# Nanobody mutations at a Legionella phosphatase surface

A histidine on a helix, with isoleucines and an aspartate nearby, marked the site studied on a Legionella protein tyrosine/serine phosphatase. All structures and effects on binding were computed with a model, and none was measured.

Target sequence, possibly one domain of the protein: MKTNNLGGIKVLFPGNTKSVYRSAYLAGSPMCIQSLSKAGIKTVINLYSGRRGYAEHLYPLESTIFKANGVPDYIRIDHYMVDSSHQSLDKFNRKITEIIKKIAMAKGNVLIHCYAGEHDTGVIFGVLNKCINHQSLKSIEEDTKCHMGFQSAYEKISYHHIMDIIRQFPCKLLE

Starting nanobody (VHH): DVQLVESGGGLVQPGGSLRLSCAASESGLVGSIVAWYRQGPGEQRELVAVISSFGNTEYADSVKGRFTISRDNAKNMVYLLMSNLRPEDTAVYYCNRNEYSPWGQGTQVTVSS

Backbone model:
Amino acid sequence: MKTNNLGGIKVLFPGNTKSVYRSAYLAGSPMCIQSLSKAGIKTVINLYSGRRGYAEHLYPLESTIFKANGVPDYIRIDHYMVDSSHQSLDKFNRKITEIIKKIAMAKGNVLIHCYAGEHDTGVIFGVLNKCINHQSLKSIEEDTKCHMGFQSAYEKISYHHIMDIIRQFPCKLLE
Amino acid sequence: DVQLVESGGGLVQPGGSLRLSCAASESGLVGSIVAWYRQGPGEQRELVAVISSFGNTEYADSVKGRFTISRDNAKNMVYLLMSNLRPEDTAVYYCNRNEYSPWGQGTQVTVSS
């Protein structure tokens, strides 16, 4: 059972292979943050832009906790919500591209997370695996199911929704 | 975040049908999962049906086979067609893109003989 929904892959950026990890929100788990720092993580990218007031409250605390536990660089992504985007698909694909470029340019290994580590994080991992690591869609489907619930009607639709985003993403935007 | 507007509720006899509409004032439904929820008197809000932006659907067991969710992205609309209505379907019905977005006023559905 994955308490913090942890996972990781090696991402084969041209000339810059690095490890990218995924998780749920970790500010309450300093020991887990310390372990990730020992694994070479120097940058965390927070994808959570859900309830704005909740996110604003958590952001200053989270970055301080990460820095105190060996992860000095903190990036917050606004306006990225895969389940309720107001943007056109083209505009959303450019947002995904922006996030992946930040991962590629970030210091050290990278942790990405949202609240549960399932949907917003899952799309980014799916695109990295599809477009950079050239993994099959079957492999990506299996990995995605490992990181999210698949019991309720909403969970099933969320799975299909994020897989459809990954399938349609034009990898040439990353070239 | 954009609030969605529900309409199409009313009073109907058991066995009857209604179609609810969920509208956005801008192109805010494209790229979004949209779900219908309902809340009966003294009850917690519960999921009824959900549709992805790509057209995949799922339903609560209590309404499966009777309700149909659909969308028209060109018109920025999501619909809930309710057939074979029962008194226990009486509730205020809401549409939303996720449970963290602001809820609308909802639309009352009353099934009574």

Residues were numbered sequentially along each chain, without an antibody scheme. Each round compared one binder mutation with the incumbent, the best design so far, which changed only where stated.

## Round 1: V50L

V50L enlarged a CDR2 valine that rested against target A153, Y154 and I157. Predicted affinity was essentially unchanged. Leucine met the same residues, suggesting that this hydrophobic patch could accept an extra carbon but gained little from it.

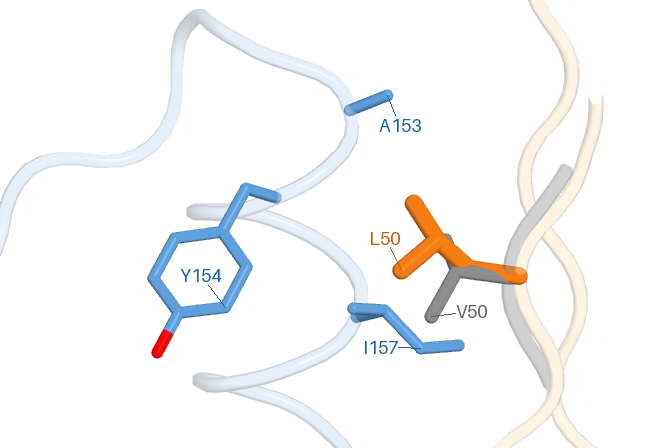
V50L beside target A153, Y154 and I157, with the old side chain gray, the new one orange and target residues blue. Throughout, dashed lines are the polar contacts of just the one model drawn; the discussion ignores those that don't recur across predictions.

## Round 2: N56D

In CDR2, N56 lay against target H160 and hydrogen-bonded to D164; N56D made it acidic. The mutation was expected to hurt greatly, and the binder could not be placed reliably. Aspartate probably replaced a hydrogen-bond donor with a charge that repelled target D164.

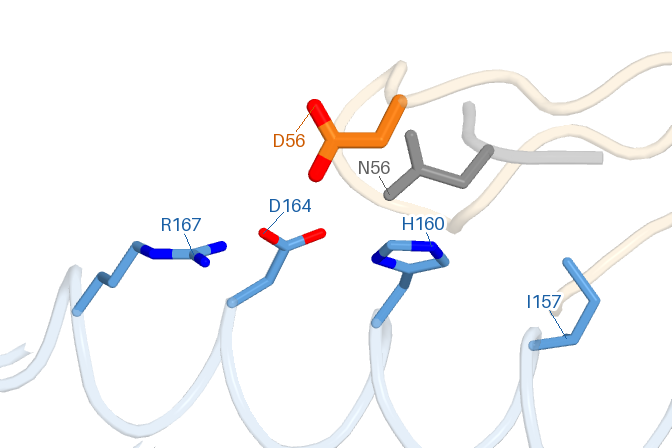
N56D with target H160, D164 and R167.

## Round 3: I33W

I33W replaced a CDR1 isoleucine that contacted target D83, Y154, I157, S158 and H161 and shared a backbone hydrogen bond with D83. Predicted affinity fell steeply. No dependable pose emerged, but the indole was plausibly too bulky for this space between the target's loop and helix.

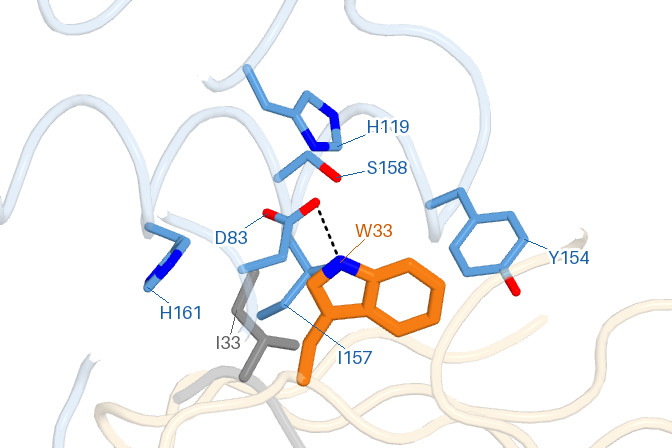
I33W among target D83, H119, Y154, I157 and H161.

## Round 4: I33S

I33S put a small polar residue in the same niche between target D83 and the helix. This was expected to hurt severely, and the binding geometry was uncertain. Serine presumably left the niche underfilled; together with tryptophan, it suggested a need for a medium-sized hydrophobic side chain.

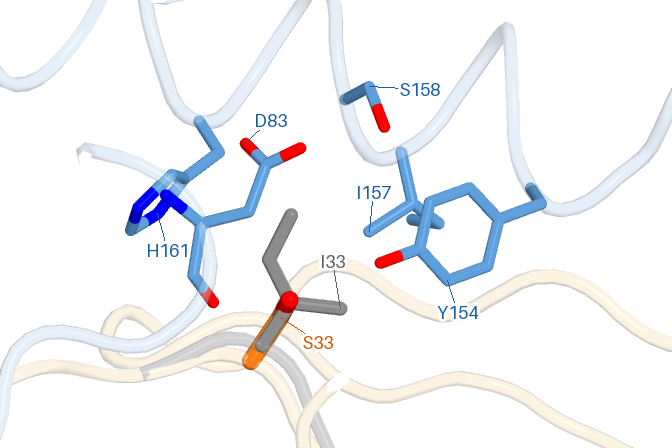
I33S laid onto the earlier design's pose, with target D83, Y154, I157 and H161.

## Round 5: G31L

G31L added a side chain to a CDR1 glycine that only grazed target V82, S85 and H161. Predicted affinity was higher, and the variant became the incumbent. Leucine packed against target H86, L89, F92, H161 and I165, and its backbone hydrogen-bonded to H161. Reaching this largely hydrophobic pocket likely outweighed losses nearby, including the backbone bond between binder I33 and target D83.

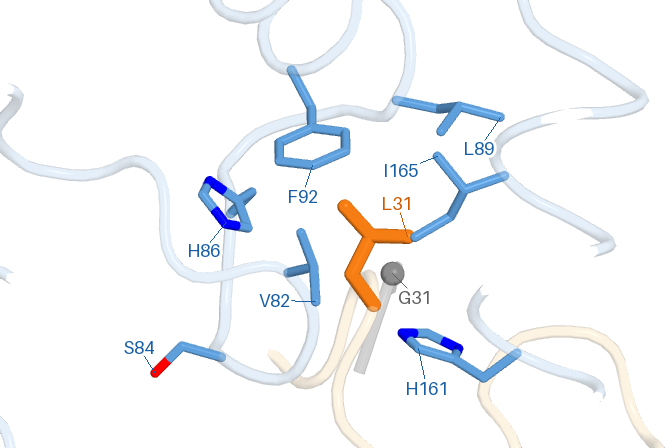
G31L with target H86, L89, F92, H161 and I165.

## Round 6: N56R

N56R placed a long cation where asparagine had met target H160 and D164. The mutation was expected to help and was carried forward. Arginine packed against both residues and formed a salt bridge with D164. That attraction apparently outweighed the nearby positive charge of target R167, consistent with the opposite result for aspartate.

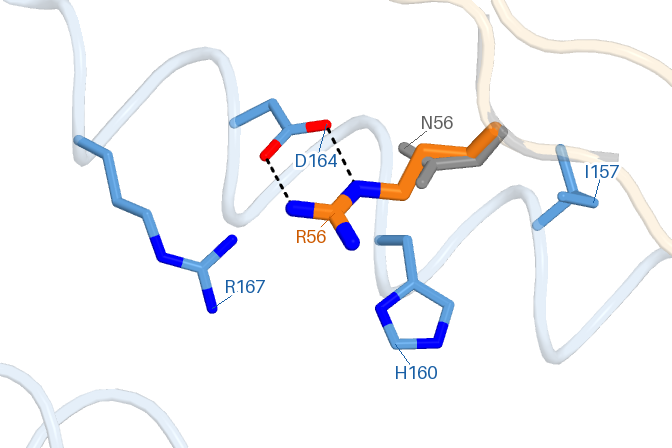
N56R beside target H160, D164 and R167.

## Round 7: R56S

R56S shortened the arginine that lay along target H160 and paired with D164. Predicted affinity was much lower. Serine still touched H160 but no longer reached D164, and the binder's CDR1 contacts shifted. The position seemed to need enough length to deliver a donor or positive charge to the carboxylate.

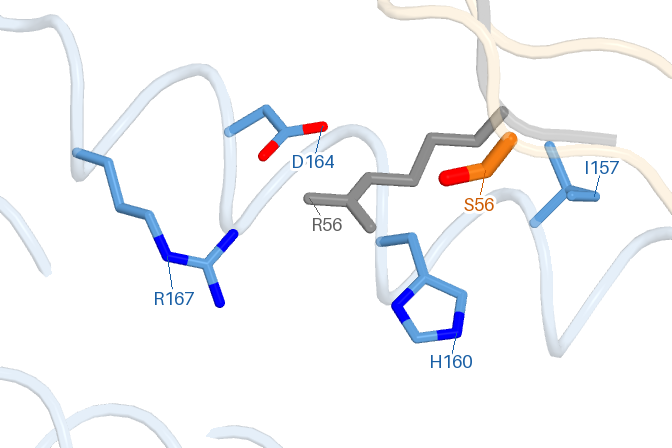
R56S near target H160, D164 and R167.

## Round 8: L31F

Binder L31 contacted target H86, L89, F92, H161 and I165; L31F made it aromatic. The change was expected to hurt. Phenylalanine kept most of these partners but traded H86 for S85, while binder G28 and V30 lost backbone bonds to the target loop. The larger ring may have fitted only by displacing CDR1.

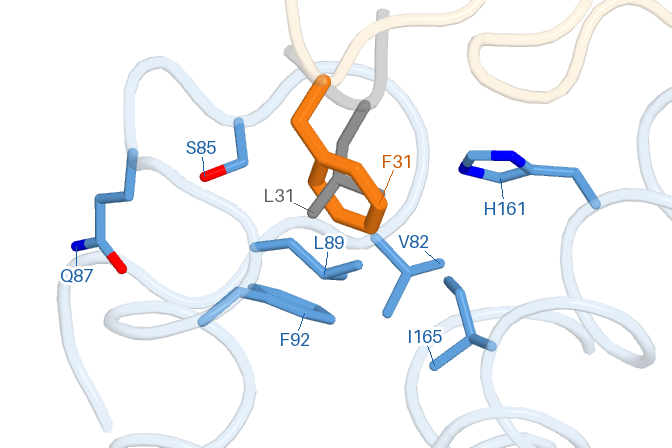
L31F among target S85, L89, F92, H161 and I165.

## Round 9: V50F

V50F introduced a ring where valine met target A153, Y154 and I157. Predicted affinity dropped sharply, with no trustworthy arrangement of the complex. Since leucine had been tolerated, the rigid ring probably exceeded the room available against the helix.

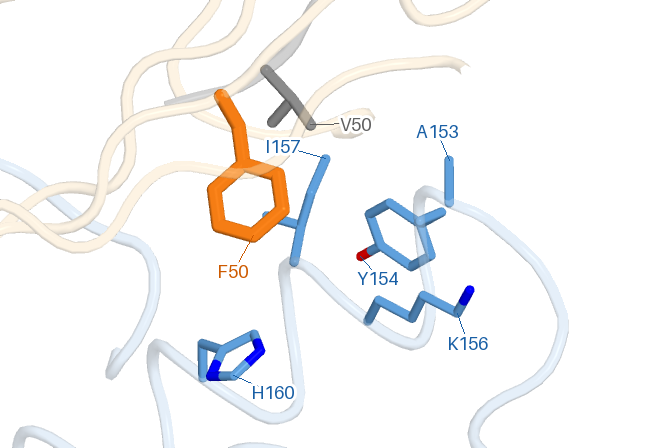
V50F with target A153, Y154, K156 and I157.

## Round 10: F54V

In CDR2, F54 covered target H161, D164, I165 and Q168; F54V made it smaller but still nonpolar. A large loss of affinity was predicted. Valine merely brushed D164, and binder G28 and V30 lost contacts with the target loop. Hydrophobicity without the ring's reach appeared insufficient.

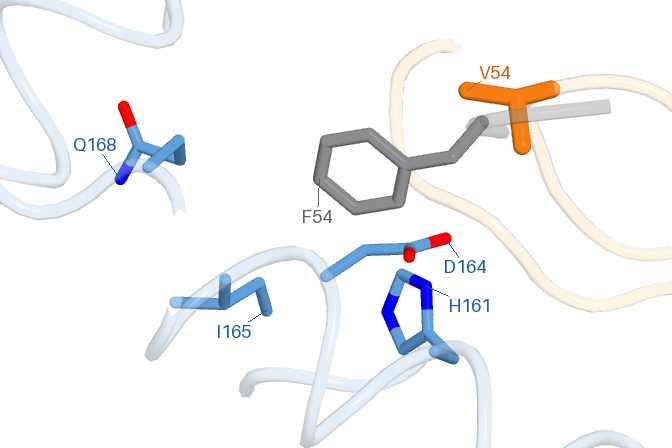
F54V beside target H161, D164, I165 and Q168.

## Round 11: E58F

E58F replaced a CDR2 glutamate lying against target A153, K156 and I157. It was expected to hurt substantially. Phenylalanine retained A153 and I157 but lost K156, and binder V50 parted from target A153. Glutamate's flexibility and charge may have suited the neighboring lysine, although no salt bridge was modelled.

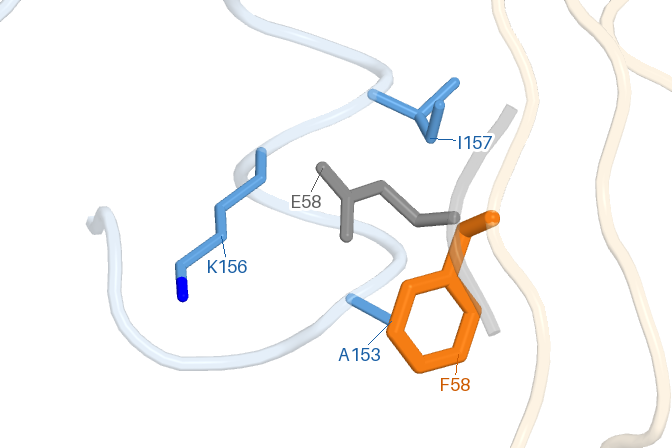
E58F with target A153, K156 and I157.

## Round 12: G28P

G28P stiffened CDR1 at a glycine whose backbone hydrogen-bonded to target S85. Predicted affinity stayed about level, and glycine was retained. Proline preserved the bond, suggesting that this contact did not require glycine's flexibility.

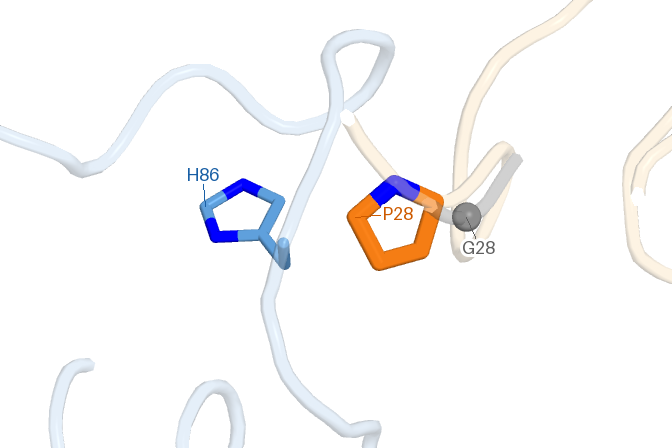
G28P near target H86.

## Round 13: F54S

F54S exchanged the ring over target H161, D164, I165 and Q168 for a small hydroxyl-bearing side chain. Predicted affinity was far lower. Like valine, serine scarcely reached D164, and the same CDR1 contacts disappeared. Their similar behavior pointed to lost size and shape more than to polarity.

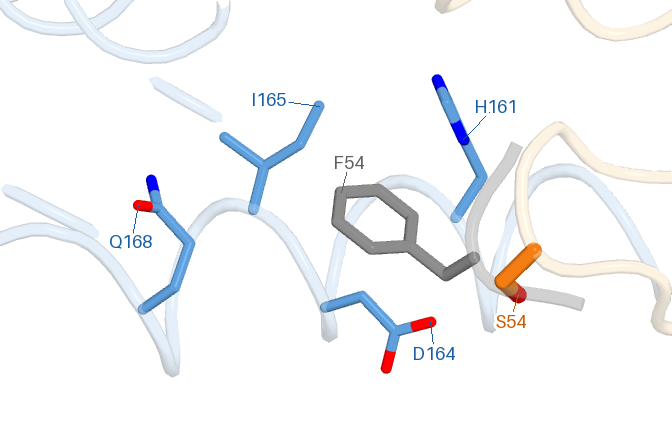
F54S with target H161, D164, I165 and Q168.

## Round 14: V30Q

In CDR1, V30 touched target H86 and S88 and shared a backbone hydrogen bond with H86; V30Q made it longer and polar. The mutation was expected to help greatly and entered the incumbent. Glutamine lay along target S85, H86 and Q87 and hydrogen-bonded to the S88 backbone. Binder D1 gained a hydrogen bond to target H86, and binder L31 gained a backbone bond to target S84 while giving up packing against H86 and H161. The amide probably anchored a more favorable fit along this polar loop.

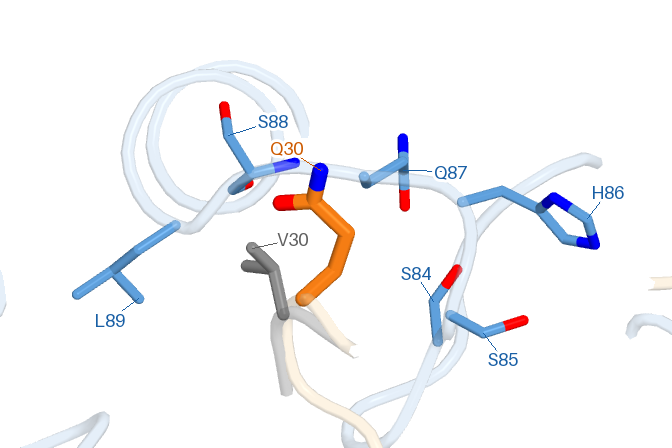
V30Q beside target S85, H86, Q87 and S88.

## Round 15: L29N

L29N put an amide in place of a CDR1 leucine that only skimmed target S84 and S85. Predicted affinity was much lower. Asparagine hardly touched target H86, so its own contacts did not explain the result. Binder D1 lost its bond to H86, and binder Q30 lost target S85 and Q87, suggesting that leucine had supported CDR1's shape.

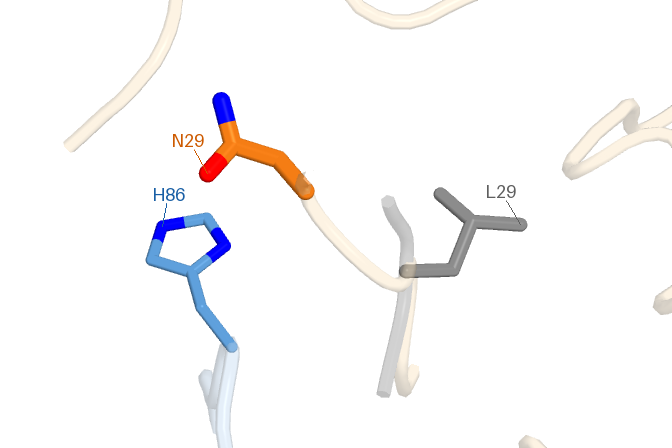
L29N near target H86, with the old binder laid onto the new pose.

## Round 16: S53Q

S53Q lengthened a CDR2 serine in marginal contact with target H161. This was expected to hurt considerably. Glutamine's contact was equally marginal, offering no direct explanation. Binder D1, Q30 and L31 each lost a contact with the target loop, so the added bulk may have altered the binder's seating.

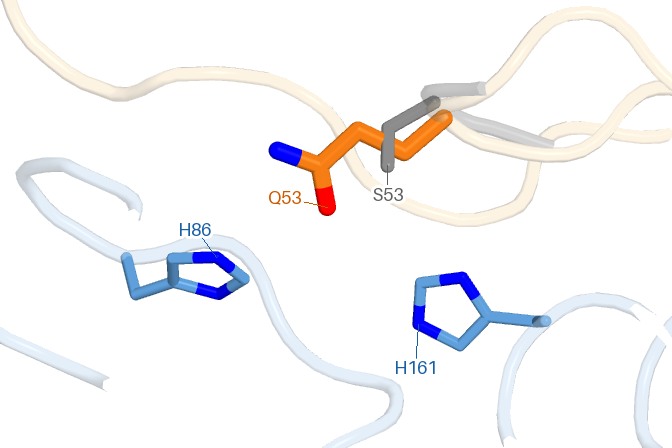
S53Q with target H86 and H161.

## Round 17: Q30L

Q30L removed the amide from the residue that followed target S85, H86 and Q87 and bonded to the S88 backbone. Lower affinity was predicted. Leucine behaved much like the earlier valine, sharing a backbone bond with H86 and packing against S88. A nonpolar side chain apparently could not sustain glutamine's arrangement.

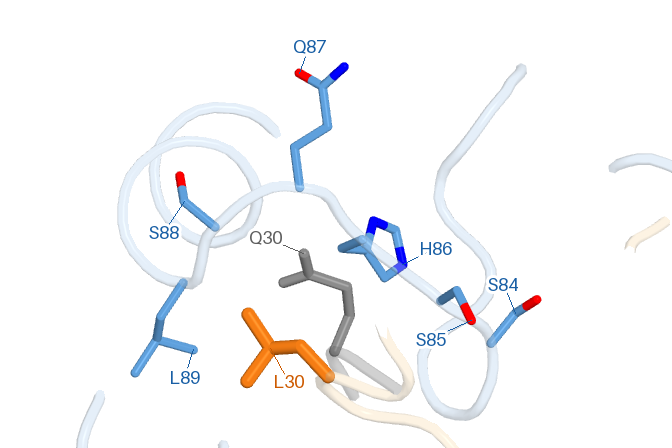
Q30L beside target S85, H86, Q87 and S88.

## Round 18: Q30R

Q30R substituted a longer, charged donor for the glutamine bonded to target S88. The mutation was expected to hurt. Arginine packed against target H86, Q87 and S88 but lacked that hydrogen bond, and binder L31 lost its backbone bond to target S84. Glutamine's length and geometry therefore seemed to matter beyond polarity alone.

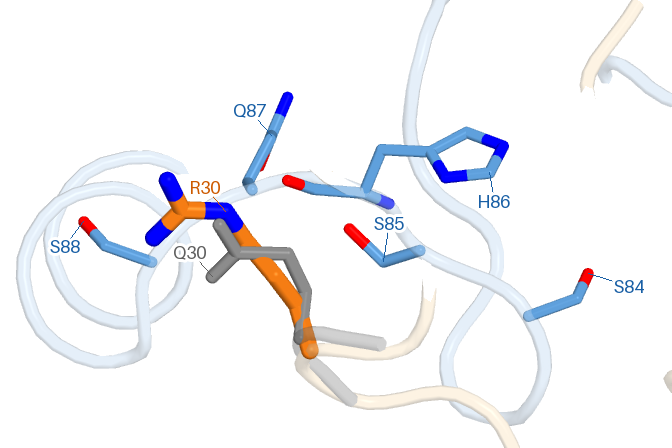
Q30R with target H86, Q87 and S88.

## The design carrying V30Q, G31L and N56R

Best design overall: DVQLVESGGGLVQPGGSLRLSCAASESGLQLSIVAWYRQGPGEQRELVAVISSFGRTEYADSVKGRFTISRDNAKNMVYLLMSNLRPEDTAVYYCNRNEYSPWGQGTQVTVSS

Its predicted affinity was far higher than that of the starting nanobody, and its interface was modelled with confidence.

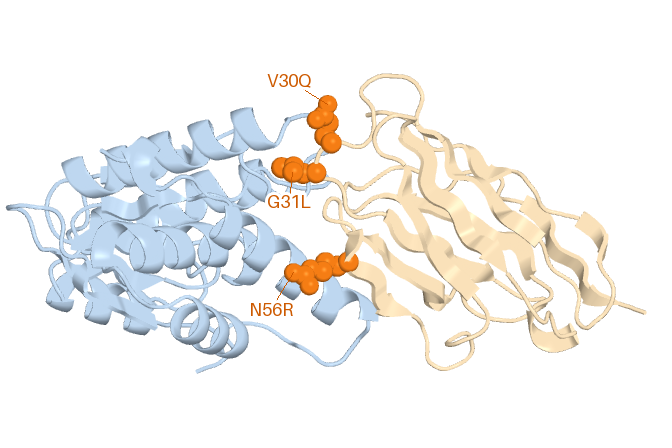
The final complex, with the target pale blue, the binder pale orange and the V30Q, G31L and N56R side chains as orange spheres.

Along the target's polar loop, the predictions favored glutamine at binder position 30, bonded to the target S88 backbone, and leucine at 31, against target L89 and F92. Along the helix, they favored binder isoleucine at 33, valine or leucine at 50, phenylalanine at 54, arginine at 56 opposite target D164, and glutamate at 58 beside target K156. Binder CDR3 residues R97 to Y100 also made contacts, but their preferences went untested.

The predictions disfavored the aromatic replacements tried at binder positions 31, 33, 50 and 58, small side chains at 33, 54 and 56, and an acid facing target D164. They also favored keeping binder L29 and S53, although both scarcely touched the target.